# Tuning a minibinder against a Knr4/Smi1-like protein

A lone tryptophan sits on a strand in this binding site, which also takes in helices, loops and several exposed backbone groups. The target is a bacterial Knr4/Smi1-like domain-containing protein, and the binder is a three-helix miniprotein of 67 residues.

Target sequence: MEEWEPISFNELSDEIQKSEPDLSEELSNFWQSIKIDPIKWSEKDYGDEGGGFWVVALCGDKIIWYNDIEEGFNISNYNKLGEIKDYCCNQDELSWAVEKLFNFIKFGESLIQRTRT

Starting binder: MTEKEELLVILIAILIKNIEKLEEYAKEVPKQKKHLENLKKLAKKYMKEFDSKEDELIEAIKERLKQ

Folding the sequences together gives this model.
């Protein structure tokens, strides 16, 4: 019998608020430009366990979402609003994910994602 | 342009693209409409910070949007 339960909206909000003070002024401005009101999107491989995963940011064809199975923020592509294309299992705090996406956009750096299950 | 101005160009370009996408999303998920309005206010705020070189700013933003 599984002991795991999906993260609540309030618990997610706490995870976000915990990490926001770690953002530099530059990264905070970027975060304000991409964040959305959190909403669950479907994900084919593991999303059904918790009724989807919380998406917290939208930037072009990229999203930041919280993997509440692995307990971390992740960056993925999407083709269709409401569906996460690529499952990732990073355990990053929000500030780390925001910085990764910003560096990708600003400097053309590669996004390094963990995909092992 | 200064480094501050370059950052503002990047942020404004990101906001323009995200506003376009969020307008599409808000048609399907109406509660995102408040966030859409907040993004529009933020874009206006950043545009205002380029008081004296508006033409240069506009061209830099257009160039970034081609990407």
């Amino acid at each position: 019998m599984e002991e795991w339960e999906p993260i609540s909206f309030n618990e997610l909000s706490d995870e976000i608020q915990k990490s926001e003070p770690d953002l530099s002024e530059e990264l905070s401005n970027f975060w304000q430009s991409i964040k959305i009101d959190p909403i669950k999107w479907s994900e084919k491989d593991y999303g059904d366990e918790g009724g989807g995963f919380w998406v917290v940011a939208l930037c072009g064809d990229k999203i930041i979402w919280y993997n509440d199975i692995e307990e971390g923020f992740n960056i993925s592509n999407y083709n269709k609003l409401g569906e996460i294309k690529d499952y990732c299992c990073n355990q990053d705090e929000l500030s780390w994910a925001v910085e990764k996406l910003f560096n990708f956009i600003k400097f053309g750096e590669s996004l390094i994602q963990r995909t092992r299950t | 342009m200064t480094e501050k101005e370059e950052l503002l160009v990047i942020l404004i370009a990101i906001l323009i693209k995200n506003i376009e996408k969020l307008e599409e999303y808000a048609k399907e998920v109406p509660k995102q409409k408040k966030h859409l309005e907040n993004l529009k206010k933020l874009a206006k705020k950043y545009m205002k910070e380029f008081d004296s070189k508006e033409d240069e700013l506009i061209e830099a933003i257009k160039e970034r949007l081609k990407q």

Every structure and binding outcome here is predicted by computer, and none is measured. Each mutant is built on the best design so far, the incumbent, and compared with it. Mutations always refer to the binder.

Mutant 1. K21F+Q32D changes a helix 1 lysine that rests on target L81 and a helix 2 glutamine that hydrogen-bonds to the backbone of target D37. The pair is predicted to be strongly deleterious. No reliable binding pose emerges, so there are no new contacts to inspect. Aspartate cannot donate a hydrogen bond as glutamine does and may be repelled by D37, though the phenylalanine could also be responsible.

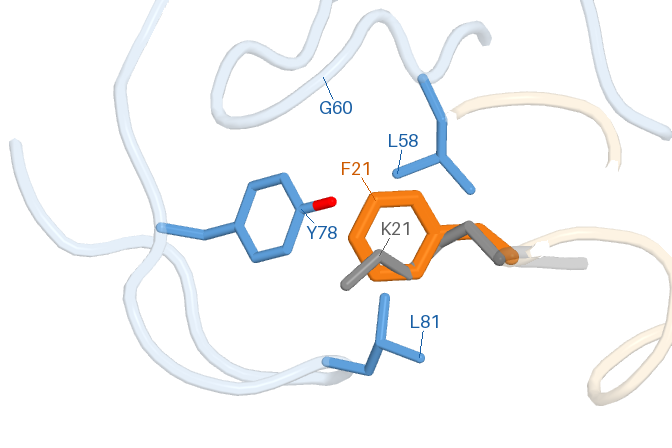
K21F near target L58, G60, Y78 and L81, with the old side chain gray, the new one orange and target residues blue. Here and below, any dashes link polar atoms that lie close in one sampled model; the text follows the consensus of the predictions, so the two can differ.

Mutant 2. I14T+H35R replaces a helix 1 isoleucine lying against target F30 and a helix 2 histidine that touches target K35 and I36 and hydrogen-bonds to the K35 backbone. The result is a better predicted binder and becomes the incumbent. R35 keeps the histidine's contacts and adds a hydrogen bond to the backbone of target Q32. T14 only grazes the target, and binder Y46 loses its hydrogen bond to target N29. Either the added bond or the smaller residue at 14 might account for the gain.

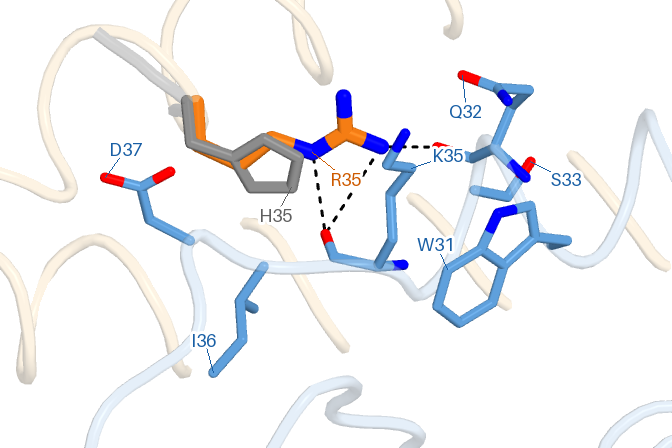
H35R beside target Q32, K35 and I36.

Mutant 3. L11I+E54V alters a helix 1 leucine that contacts target N29 and F30, plus a helix 3 glutamate with no lasting target contact. This is a far poorer predicted binder, and it cannot be placed on the target with confidence. Isoleucine branches closer to the backbone and may fit the leucine's spot badly, while valine may weaken helix 3.

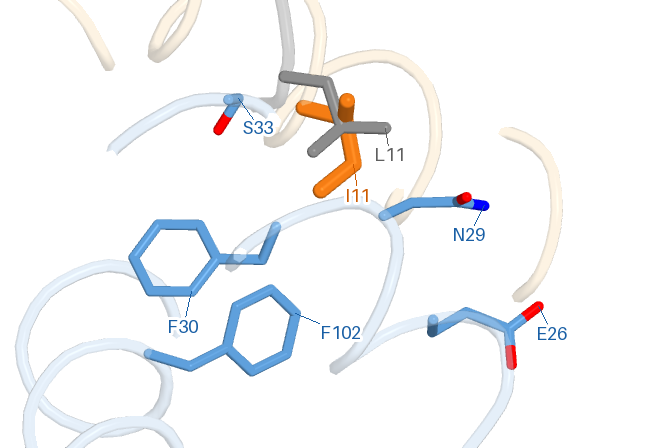
L11I among target E26, N29, F30, S33 and F102.

Mutant 4. Y25M swaps out a helix 1 tyrosine that touches target I39, W41 and L81 and hydrogen-bonds to W41, the site's tryptophan. The mutation is predicted to be neutral, so the incumbent stays. Methionine contacts target I36 and L81, and binder K21 now reaches target L58. New nonpolar packing seems to make up for the lost ring and its hydrogen bond.

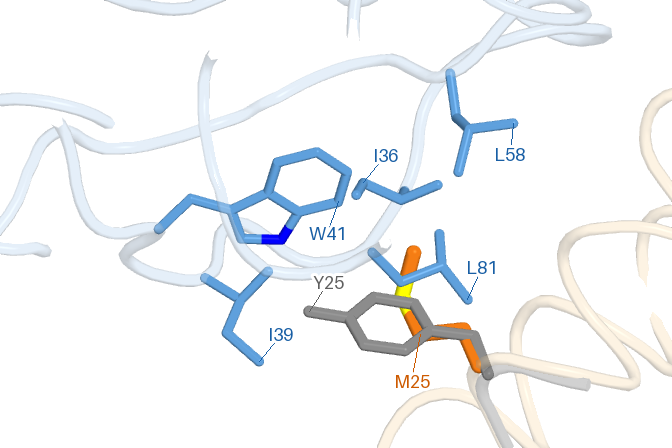
Y25M with target I36, I39, W41, L58 and L81.

Mutant 5. V29L adds one carbon to a valine that sits in the loop between helices 1 and 2 and leans on target I39. It is predicted to be highly deleterious, leaving no dependable pose. With no contacts to read, the cause is uncertain, but the loop may need a compact side chain to settle against the target.

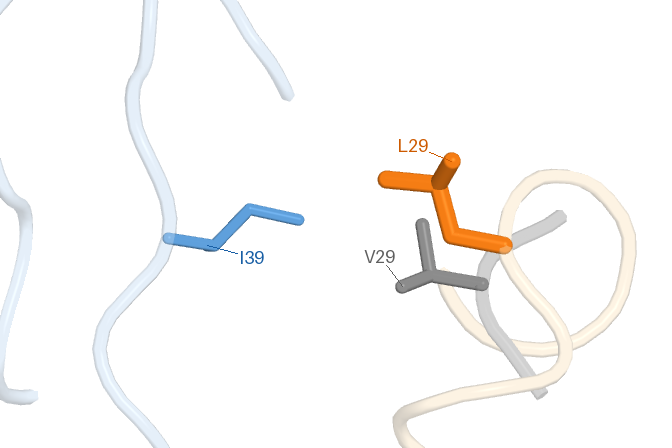
V29L next to target I39.

Mutant 6. R35Q replaces the arginine that hydrogen-bonds to the backbone of target Q32 and K35 and touches K35 and I36. The change is predicted to be beneficial and is carried forward. Glutamine retains only the hydrogen bond and packing with K35, so the gain comes despite lost contacts. One plausible reason is that it removes a positive charge beside a target lysine. If so, the earlier gain with arginine may have owed more to I14T.

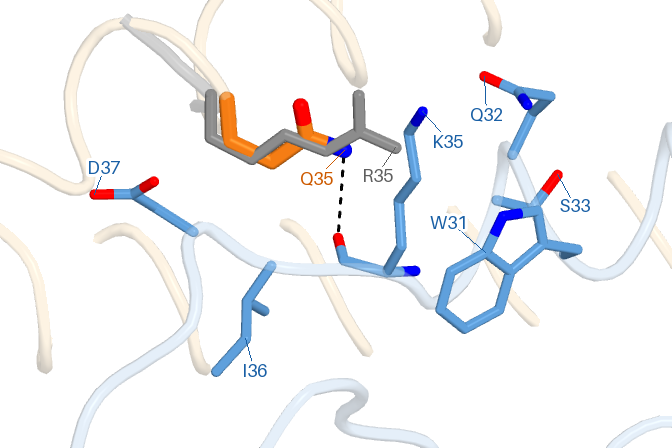
R35Q alongside target Q32, K35 and I36.

Mutant 7. T14M+Q67Y changes the threonine that skims target F30, S33, I34 and C59, along with the binder's last residue, which has no stable target contact. The outcome is a much poorer predicted binder. Yet M14 packs against all four of those residues and binder N18 gains contact with target C59, while Y67 finds no steady partner. The contacts do not explain the loss, though crowding at 14 is one possibility.

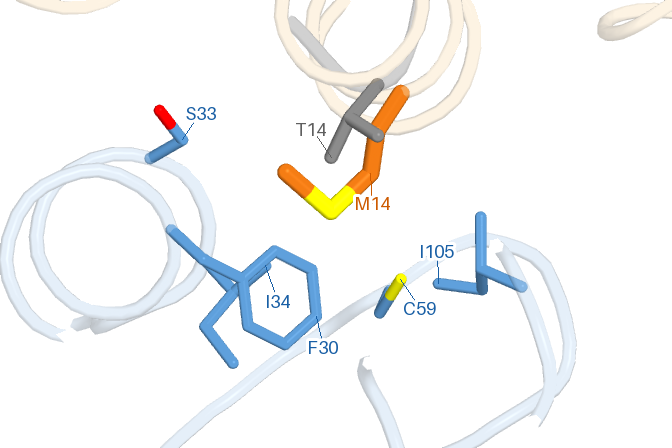
T14M facing target F30, S33, I34 and C59.

Mutant 8. L11T+N18V changes two helix 1 residues: the leucine on target N29 and F30, and an asparagine that hydrogen-bonds to the backbone of target S33, L58 and G60. Together they are predicted to be severely deleterious, and no convincing complex forms. Valine's side chain cannot make those bonds, and threonine offers F30 less nonpolar surface. Either loss might be enough.

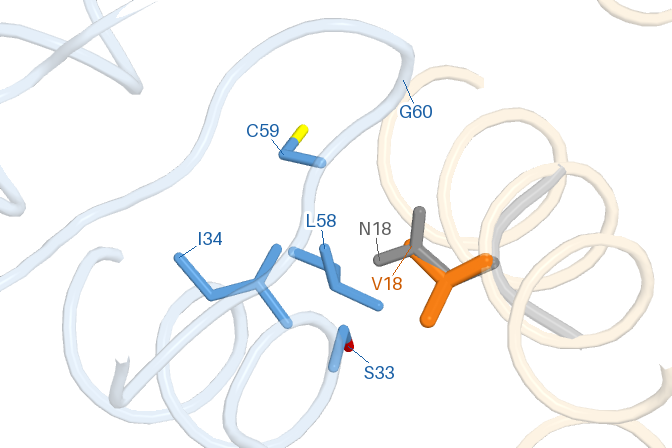
N18V laid onto the earlier design's pose, near target S33, L58 and G60.

Mutant 9. N18E+K31S replaces the same backbone-binding asparagine and a helix 2 lysine that brushes target D37, P38 and I39. This is a far poorer predicted binder, with no trustworthy pose. Glutamate is polar, but it is longer than asparagine, charged and unable to donate hydrogen bonds to backbone carbonyls. That is a likely cause, although K31S cannot be ruled out.

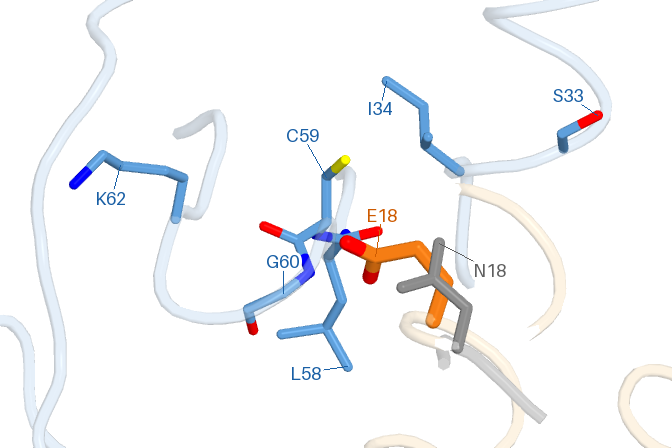
N18E laid onto the earlier design's pose, with target S33, L58, G60 and K62.

Mutant 10. N18L exchanges that asparagine, with its bonds to target S33, L58 and G60, for a nonpolar residue of similar shape. On its own, the mutation is predicted to be strongly deleterious. The binder adopts a different pose, with leucine against target I34, I36 and L58. This suggests that the asparagine's directional hydrogen bonds hold the binder in register, a job that nonpolar packing does not take over.

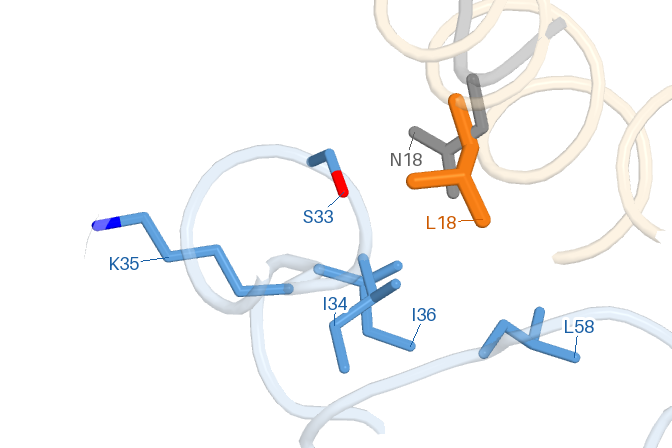
N18L with the old binder laid onto the new pose, near target I34, I36 and L58.

Mutant 11. V29W+Q67W puts tryptophan in place of both the loop valine on target I39 and the unengaged terminal glutamine. The mutant is a much poorer predicted binder. W29 still touches I39, and W67 reaches target C59 and I105, so the contacts offer no clear explanation. Excess bulk at 29 would fit with V29L, but the terminal ring could also carry a cost.

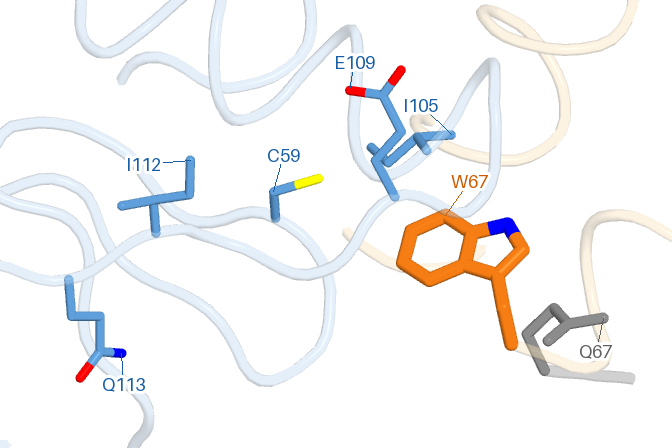
Q67W near target C59, I105 and I112.

Mutant 12. Y25M+L39F revisits the tyrosine on target I39, W41 and L81 and changes a helix 2 leucine that touches target S33. The combination is predicted to be beneficial, and both mutations join the incumbent. M25 lies against target I36, W41 and L81, F39 spans target S33 and I34, and binder K31 gains a salt bridge to target D37. Since Y25M alone is neutral in an earlier incumbent, the broader reach of phenylalanine probably contributes, perhaps in concert with the flexible methionine.

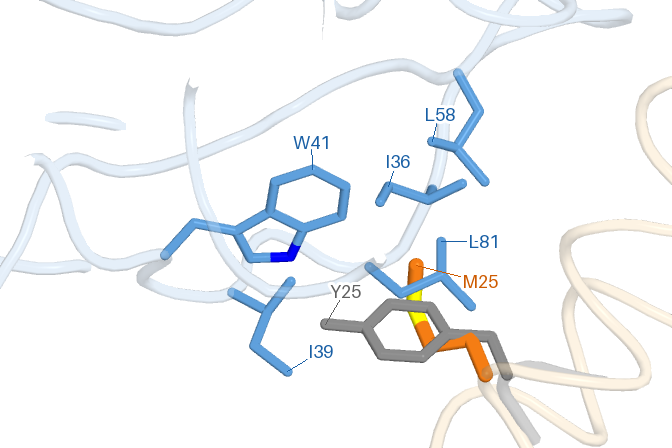
Y25M among target I36, I39, W41, L58 and L81.

Mutant 13. Q32M+F39V replaces the glutamine that touches target D37 and bonds to its backbone, and the new phenylalanine on target S33 and I34. This gives a poorer predicted binder. Neither new side chain holds a target contact. The K31 salt bridge disappears, binder Q35 shifts its packing from target K35 to I36, and binder L22 picks up target L58. Methionine lacks the bonding amide and valine is probably too short, so both may contribute.

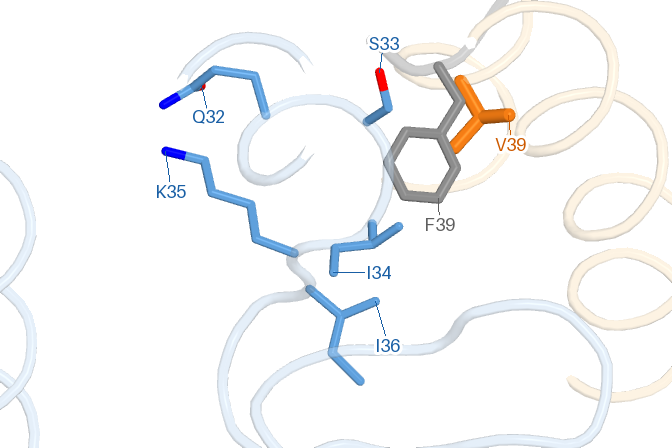
F39V opposite target Q32, S33 and I34.

Mutant 14. L15H+E24L alters two helix 1 residues, a leucine against target S33 and a glutamate against target L81. The pair is predicted to be highly deleterious, and the binder's placement becomes uncertain. A polar ring may be hard to accommodate where the leucine sits, but the effects of the two mutations cannot be separated.

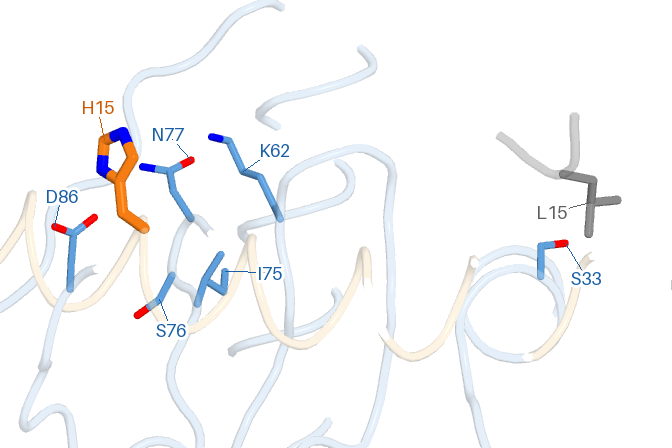
L15H laid onto the earlier design's pose, near target S33, K62 and I75.

Mutant 15. E20K reverses the charge of a helix 1 residue that makes no sustained contact with the target. It is predicted to be neutral and is not kept. The lysine finds no partner either, which probably explains why the charge matters so little.

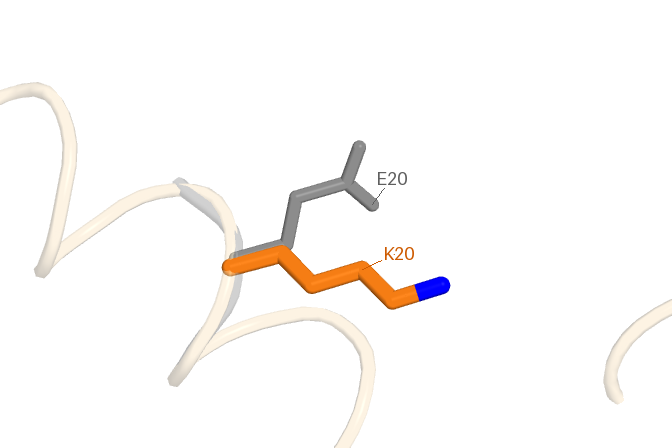
E20K, with no target residue close enough to draw.

Mutant 16. I58E puts a charge in place of a helix 3 isoleucine that does not engage the target. The mutant is a comparable predicted binder, and the incumbent stands. Glutamate also stays clear of the interface, so the swap appears tolerated for modelled binding, whatever it may do to the binder's own stability.

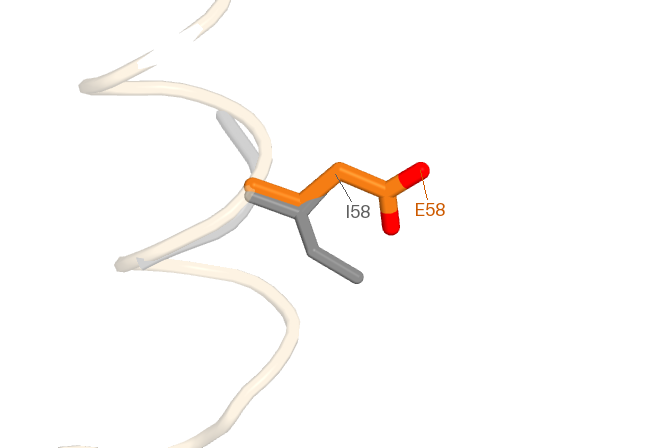
I58E, with no target residue within drawing range.

Mutant 17. K17Q+Q35Y changes a helix 1 lysine resting on target G60 and the glutamine that touches target K35 and bonds to its backbone. The pair is predicted to be neutral and is not carried forward. Q17 still meets G60. Y35 gives up the hydrogen bond but spreads across target K35, I36 and D37, and binder L22 gains contact with I36. Wider packing may offset the missing bond.

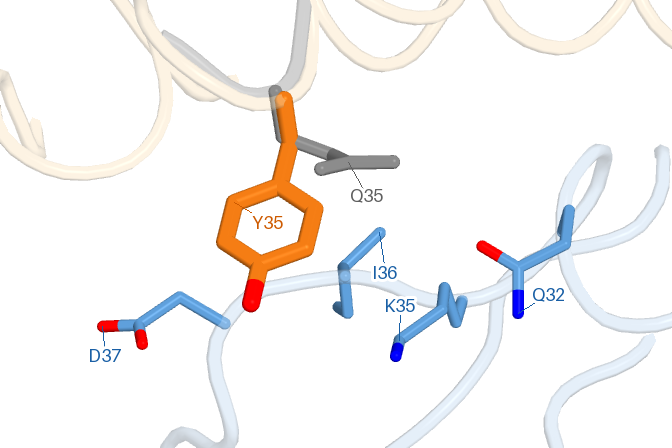
Q35Y beside target Q32, K35, I36 and D37.

The best design overall is mutant 12, which differs from the start by I14T+Y25M+H35Q+L39F. It is a far better predicted binder than the starting design, and its interface is modelled with confidence.

Final binder: MTEKEELLVILIATLIKNIEKLEEMAKEVPKQKKQLENFKKLAKKYMKEFDSKEDELIEAIKERLKQ

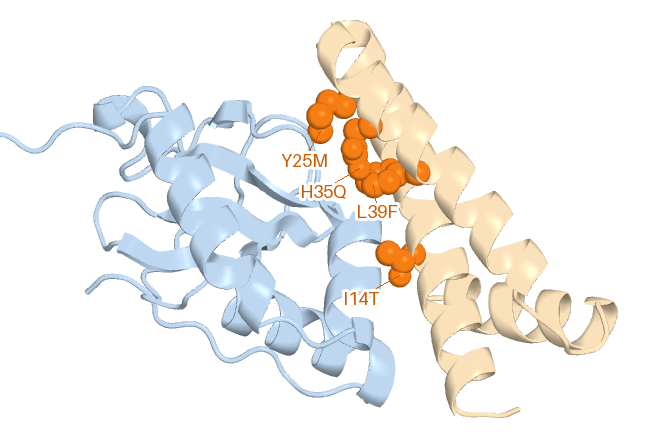
The final complex, with the target pale blue, the binder pale orange and side chains that differ from the start as orange spheres.

What does this target want from a binder? Above all, the predictions favor side chains that hydrogen-bond to its exposed backbone. Binder N18 is the clearest case, bridging target S33, L58 and G60, and every mutant that replaces it is a far poorer predicted binder. Binder Q32, Q35 and R64 follow the same pattern at target D37, K35 and I105, although R64 is never varied. At 35, neutral glutamine is preferred to arginine, and tyrosine appears tolerable.

Around these bonds, the predictions favor nonpolar side chains of suitable size: binder L11 on target F30, L15 on S33, a compact V29 on I39, and F39 across S33 and I34. Position 25, by the target's tryptophan, accepts tyrosine or methionine, and the best design pairs methionine with F39 while keeping a small threonine at 14 and a lysine at 31 to meet target D37. The changes to avoid most clearly are removing the amide at 18 and enlarging 29. Paired mutations also argue, less directly, against disturbing L11, L15 or Q32, shrinking 39, placing methionine at 14 or adding an aromatic ring at 67. Extra contacts alone are no guarantee of better predicted binding.